Biochemist: The target is a PH domain-containing protein from Bacillota: MFEQDMESALDNQKLKEEWVAALLGLMRQLKEWTVEQIKVWQAEAGDRVIPNVIELTTERNEQYIGRYYAPMLVITAENCLVEILPAGRFAIGAIGRVDMMSGRRSYSFLYSRRKGWVCMENRRPLTKELYLELLNQLA

The starting binder is a nanobody, numbered sequentially rather than by an antibody scheme: DVQLVESGGGLVQPGGSLRLSCAASESISSFKFMAWYRQGPGEQRELVAVIKRDGRTFYADSVKGRFTISRDNAKNMVYLLMSNLRPEDTAVYYCNRTSGPPWGQGTQVTVSS

Predicted structure:
């Protein structure tokens, strides 16, 4: 009764904290990889359009864990915009999902304690190489 | 090519407000997004605000709650309403439908006491 309700509330708070920490880590890593690649492109001679990236804070309200703030990324490039944002937590076999989308095209990353972040569509672990490949395909 | 002309900048005191305008030479309703960027003295150009075709908006954390991007498709105009201005908002402001060239001349905003 009261013990189960309190245990459930503490479990949900722990889950929220774990999910938010995973999101912060992911978005920081993706922003770092993006900025690193922008520096490479800026150093190259040519007429490439250089993307811009911002990290911003979005408010979420999800079943069981309630309201929280989470990071997201917005990347602007030549006539396209890529959003990287937390999606719902109701992904099978994962703690949560992040979507990377531009218009109707998208890729999703699933987070689990055992595997970390994995791309849903191709089952590959998230690396800088994979991330930049997907960003290029969305742009 | 689409020509974009920024206007509405000026000198304001801290806490003041300005509305920037961006006039487009052709229809903006087909653009996937419009954005405002700014470049302060000795700084790189940074993204400030975005408005998507569907009306959704995004703001850099440094301006969230103080700046509002909007558009009027009938007038081919994009606006940036800036309130509670701070000295660190001092910059040349640019609008664009992309993240790169060509850039307009921009409009200078100076926040100084």
């Amino acid at each position: 009764m009261f013990e189960q309700d309190m245990e459930s509330a503490l479990d949900n708070q722990k889950l929220k904290e774990e999910w938010v920490a995973a999101l912060l880590g992911l978005m920081r890593q993706l922003k770092e990889w993006t900025v690193e690649q922008i520096k490479v492109w800026q150093a190259e001679a040519g007429d490439r359009v250089i993307p811009n990236v911002i990290e911003l804070t979005t408010e979420r309200n999800e079943q069981y864990i309630g309201r929280y703030y989470a990071p997201m990324l917005v990347i602007t490039a030549e006539n396209c915009l890529v959003e990287i944002l937390p999606a719902g937590r109701f992904a099978i076999g994962a703690i949560g999902r992040v979507d990377m989308m531009s218009g109707r095209r998208s890729y999703s990353f699933l987070y689990s304690r055992r595997k970390g972040w994995v791309c849903m569509e191709n089952r590959r672990p998230l690396t800088k190489e994979l991330y930049l490949e997907l960003l290029n395909q969305l742009a | 090519d689409v020509q974009l002309v920024e206007s509405g900048g000026g000198l304001v005191q801290p806490g003041g407000s300005l509305r920037l305008s961006c006039a487009a030479s052709e229809s903006i309703s087909s653009f996937k997004f419009m954005a405002w960027y700014r470049q302060g003295p000795g700084e790189q150009r940074e993204l400030v605000a975005v408005i998507k075709r569907d009306g959704r908006t995004f703001y850099a954390d440094s301006v969230k709650g103080r700046f509002t991007i909007s558009r009027d498709n009938a007038k081919n105009m994009v606006y940036l309403l800036m309130s509670n201005l701070r000295p660190e908002d001092t910059a040349v402001y640019y609008c664009n439908r992309t993240s790169g060239p060509p850039w307009g001349q921009g409009t200078q905003v100076t926040v100084s006491s």

Where does it sit?

Structural biologist: On target strands bearing I54, L56, M72, V74, T76, L81 and E83, and on loops spanning 49–51 and 77–80. All structures and binding effects here are computed, not measured, and may be mistaken.

Biochemist: Consider F58I in CDR2, where the phenylalanine rests on target L56, M72, V74 and E83. Does it raise, lower or preserve binding?

Structural biologist: Raises it, by prediction, so this variant becomes the parent for further edits. Isoleucine contacts target V74, L81 and E83, while binder R56 loses its salt bridge to E83. The ring may be an imperfect fit, but the contacts don't explain the gain.

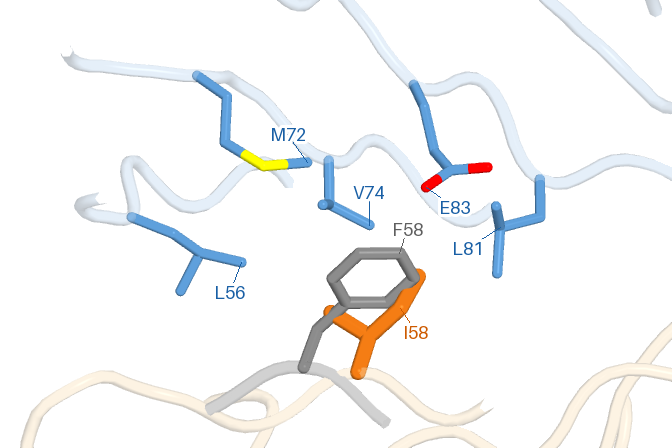
F58I near target V74, L81 and E83, with the old side chain gray, the new one orange and target residues blue. Here and below, any dashes link polar atoms that lie close in one sampled model; only those that persist from model to model count as bonds in the text.

Biochemist: Say we engineer T98N into CDR3, where threonine leans on target E78. Gain, loss or no real change?

Structural biologist: A predicted gain, and we keep it. N98 hydrogen-bonds to the backbone of target E78 and N79, and binder R97 adds a backbone bond to N79. CDR3 seems to settle better against this loop.

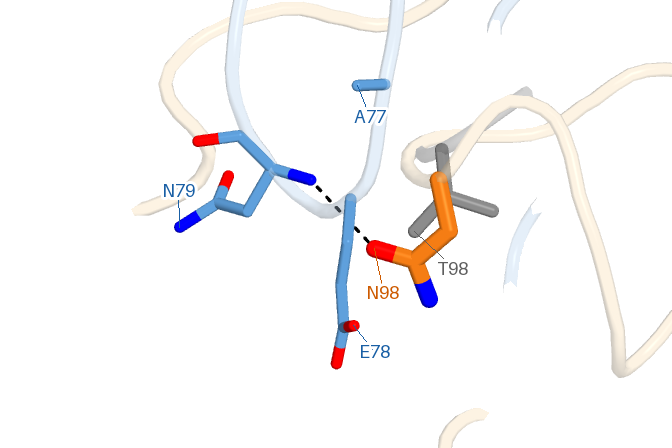
T98N beside target A77, E78 and N79.

Biochemist: In CDR1, K32 contacts target N79, while our I58 touches target V74, L81 and E83. Does K32N+I58R strengthen or weaken the complex?

Structural biologist: Strengthens it in the model, and both edits carry forward. N32 adds a hydrogen bond to the target's N79 backbone. R58 lies along target L56 and M72 and forms a salt bridge with E83. Arginine plausibly suits a greasy patch bordering an acid, though either edit could be responsible.

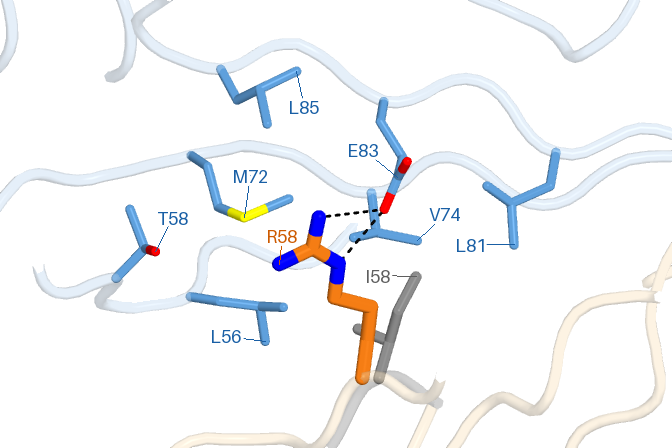
I58R among target L56, M72 and E83.

Biochemist: Binder T57, in CDR2, has no steady target contact. Does T57I make the binder stickier?

Structural biologist: No, about equally sticky by prediction, so the parent stands. Isoleucine finds no steady partner either, which probably explains it.

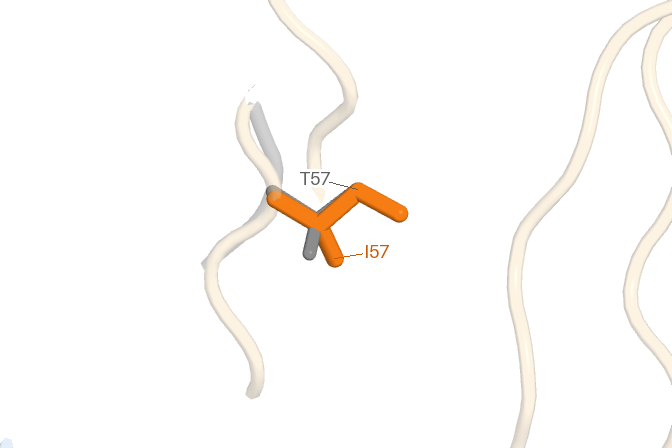
T57I, with no target residue close enough to draw.

Biochemist: Binder R58 pairs with target E83, and binder N98 bonds to the target's 78–79 backbone. What's the effect of R58D+N98D?

Structural biologist: Negative, and strongly so in the prediction; no reliable pose emerges. The aspartates may repel target E83 and E78, but their effects can't be separated.

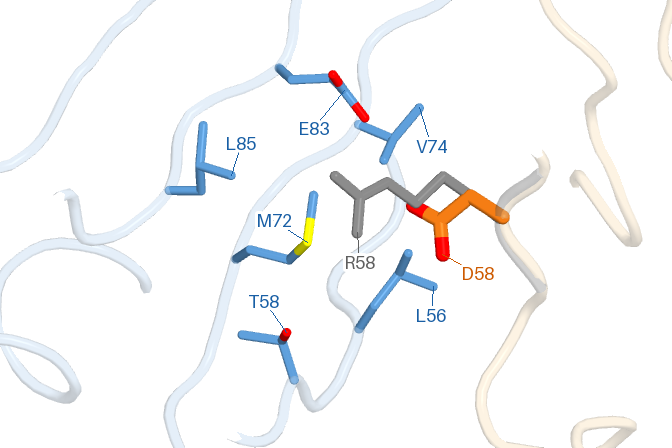
R58D overlaid on the parent's pose, near target M72, V74 and E83.

Biochemist: Consider N98P+G100F in CDR3. N98 holds the target's 78–79 backbone, and G100 grazes target V49. Is binding raised, lowered or preserved?

Structural biologist: Sharply lowered, as modelled, with no trustworthy placement. Proline removes a backbone NH and phenylalanine replaces a flexible glycine with bulk, so either might distort CDR3.

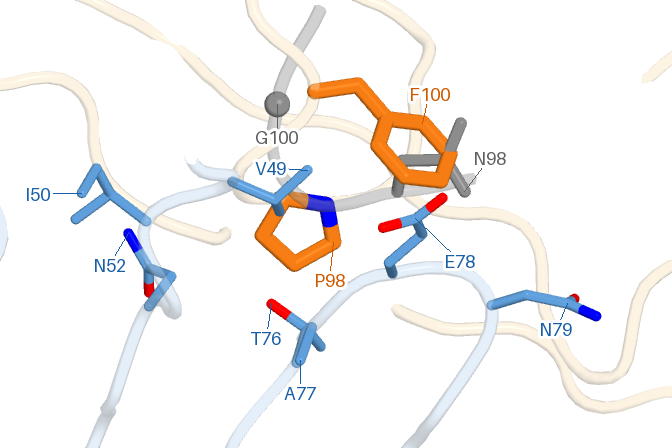
N98P+G100F overlaid on the parent's pose, near target V49, E78 and N79.

Biochemist: Say we introduce R97K+S99T, also in CDR3. R97 bonds to and packs against target N79, while S99 bonds to target I50, N52 and T76. Gain, loss or no real change?

Structural biologist: A large predicted loss. K97 keeps only the backbone bond to target N79. T99 still bonds to target T76 but loses serine's bonds to the target backbone. Even conservative swaps can apparently upset this network, though I can't say which matters more.

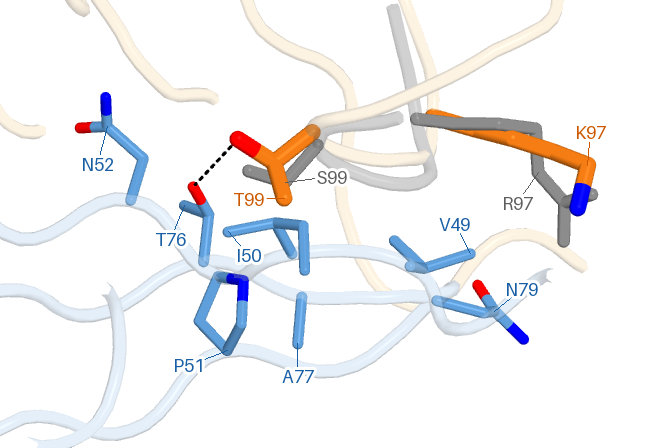
R97K+S99T near target I50, N52, T76 and N79.

Biochemist: F33, in CDR1, packs against target T76, N79, C80 and L81, and our N98 bonds to E78 and N79. Does F33Y+N98G strengthen or weaken the complex?

Structural biologist: Weakens it, the model says. Y33 keeps the packing and adds a bond to the target's A77 backbone, but G98 only brushes the loop, and binder Y37 and R45 lose contact with target N52. Glycine might loosen CDR3, or the hydroxyl might shift the fit.

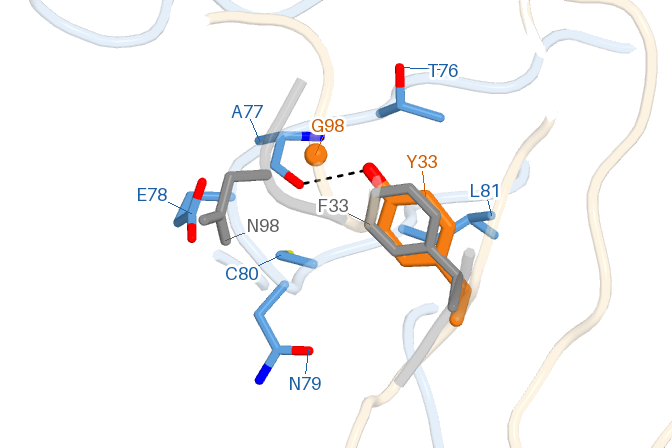
F33Y+N98G near target T76, A77, N79 and L81.

Biochemist: Binder N32 bonds to target N79, and binder N98 to E78 and N79. Does N32S+N98S make it stickier?

Structural biologist: Yes, predicted stickier, giving a new parent. S32 keeps asparagine's contacts, while S98 scarcely touches the target, so N98's bonds aren't essential. Binder S99 trades two hydrogen bonds for packing on target P51 and a backbone bond with A77. CDR3 may seat better, but neither edit can be credited alone.

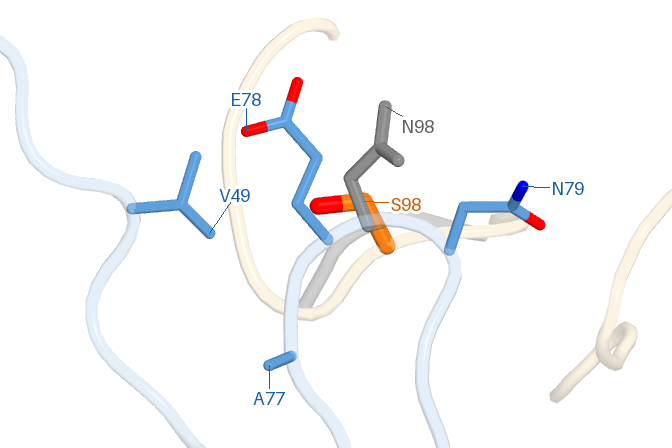
N98S near target V49, A77, E78 and N79.

Biochemist: Our S32 packs and hydrogen-bonds against target N79. What's the effect of S32F?

Structural biologist: Strongly negative by prediction, with no dependable pose. A rigid ring probably crowds a spot that accommodates serine, asparagine and flexible lysine.

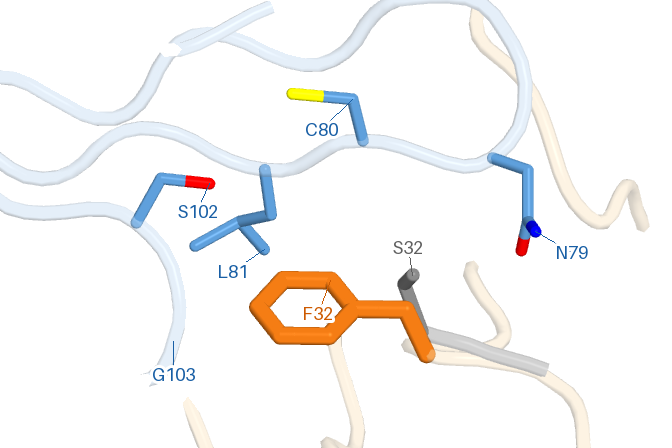
S32F overlaid on the parent's pose, near target N79, C80 and L81.

Biochemist: Consider S32K+R58E. S32 holds target N79, and R58 meets target M72 and E83. Does binding rise, fall or hold?

Structural biologist: It's predicted to fall steeply. K32 still touches target N79, but its own backbone bond there disappears, as does that of binder R97. E58 packs on target M72 and V74, placing its negative charge beside E83. Repulsion is my main suspect, since earlier parents tolerate K32, though it isn't isolated.

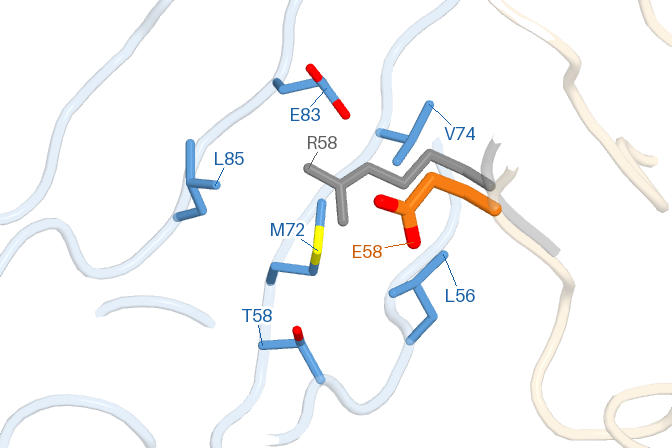
R58E near target M72, V74 and E83.

Biochemist: Say we try F33T, where the ring covers target T76 and 79–81. Gain, loss or no real change?

Structural biologist: A heavy computed loss, without a credible pose. Threonine is probably too short and polar to cover that patch.

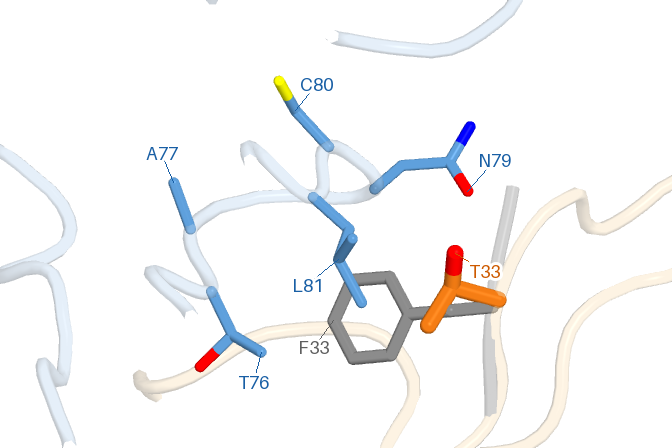
F33T overlaid on the parent's pose, near target T76, C80 and L81.

Biochemist: With our F33 on that patch and R58 paired to target E83, does F33V+R58H strengthen or weaken the complex?

Structural biologist: Weakens it greatly in the model, leaving the placement uncertain. Valine lacks the ring's reach, and mostly neutral histidine is a poor salt-bridge partner. Either could contribute.

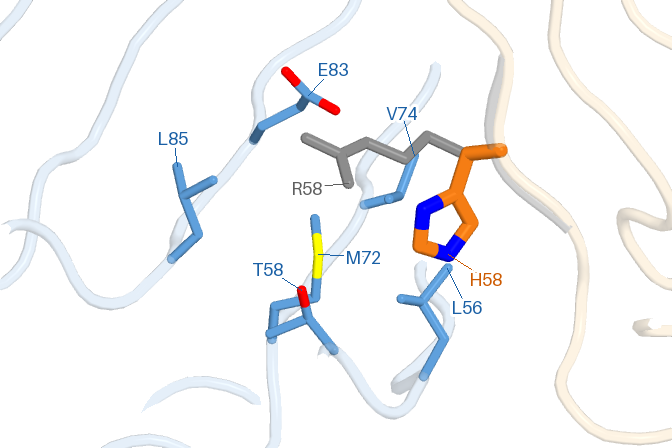
R58H overlaid on the parent's pose, near target M72, V74 and E83.

Biochemist: Does F33W, replacing the ring against target T76 and 79–81, make the binder stickier?

Structural biologist: No, far less sticky by prediction, and no convincing pose appears. Aromatic character evidently isn't enough; the larger ring probably doesn't fit.

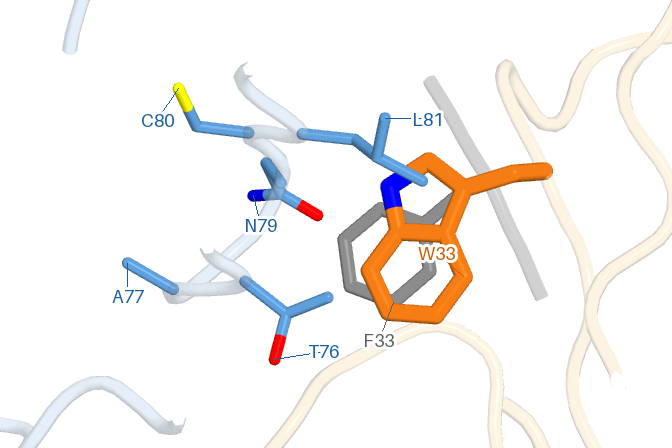
F33W near target T76, N79, C80 and L81.

Biochemist: Our F33 covers that same patch, and K52, in CDR2, lies on target L81 and forms a salt bridge with E83. What's the effect of F33S+K52T?

Structural biologist: Very negative, as computed, and the binder docks differently. S33 now touches target L81 and bonds to E83, while T52 merely rests against E83. Losing both ring and charge likely unseats the original arrangement.

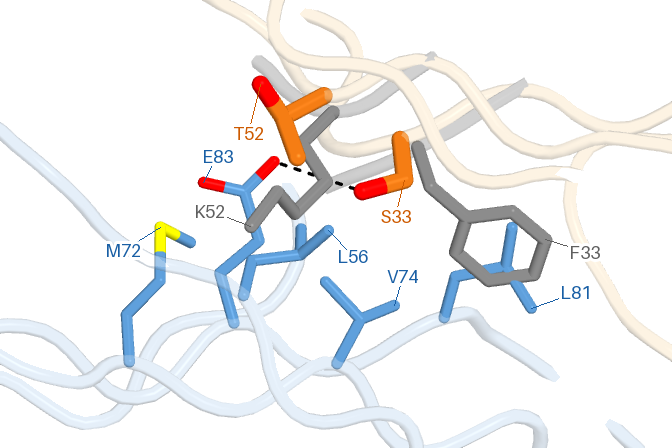
F33S+K52T with the two binders superimposed, near target V74, L81 and E83.

Biochemist: Consider S99R in CDR3. Serine nestles against target P51, T76 and A77, bonding to the backbone of I50, T76 and A77. Is binding raised, lowered or preserved?

Structural biologist: Greatly lowered in the prediction, with no reliable pose. Arginine is probably too large for this tight polar niche.

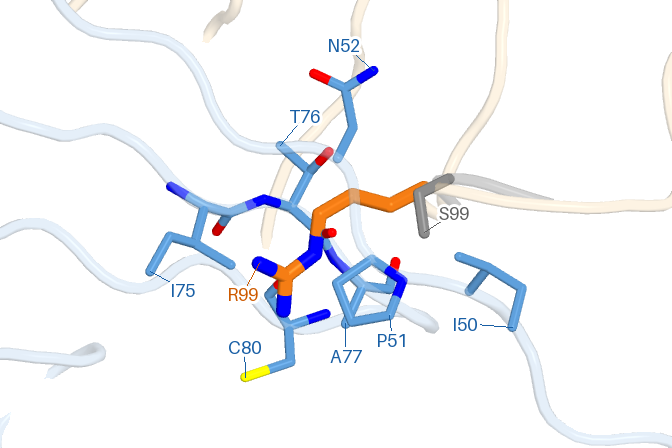
S99R overlaid on the parent's pose, near target I50, P51, T76 and A77.

Biochemist: Which design comes out best?

Structural biologist: The one carrying K32S+F58R+T98S relative to the start. Its predicted binding is far better, and its modelled interface is confident: DVQLVESGGGLVQPGGSLRLSCAASESISSFSFMAWYRQGPGEQRELVAVIKRDGRTRYADSVKGRFTISRDNAKNMVYLLMSNLRPEDTAVYYCNRSSGPPWGQGTQVTVSS

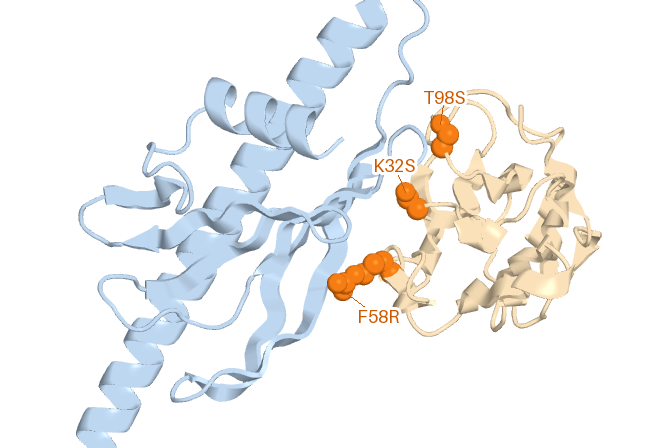
The final complex, with the target pale blue, the binder pale orange and changed side chains as orange spheres.

Biochemist: So what does this target want from a binder?

Structural biologist: The predictions favor phenylalanine at binder position 33, covering target T76 and 79–81, and serine at 99, bonding to the target backbone. They favor K52 and R58 around target E83, and R97 with a small polar residue at 32 against target N79. At 98, asparagine or serine features in the improved designs, while binder position 57 seems indifferent to the one swap tried. The binder's framework also contributes, with Y37, R45 and L47 meeting target N52, I54 and T76, and D61 and K64 bonding to target T57, though none of these is varied.

They argue against tryptophan or small residues at 33, a ring at 32 and bulk at 99. Acids facing target E83 or E78, and proline or glycine at 98, also look unfavorable, although that evidence comes only from paired edits.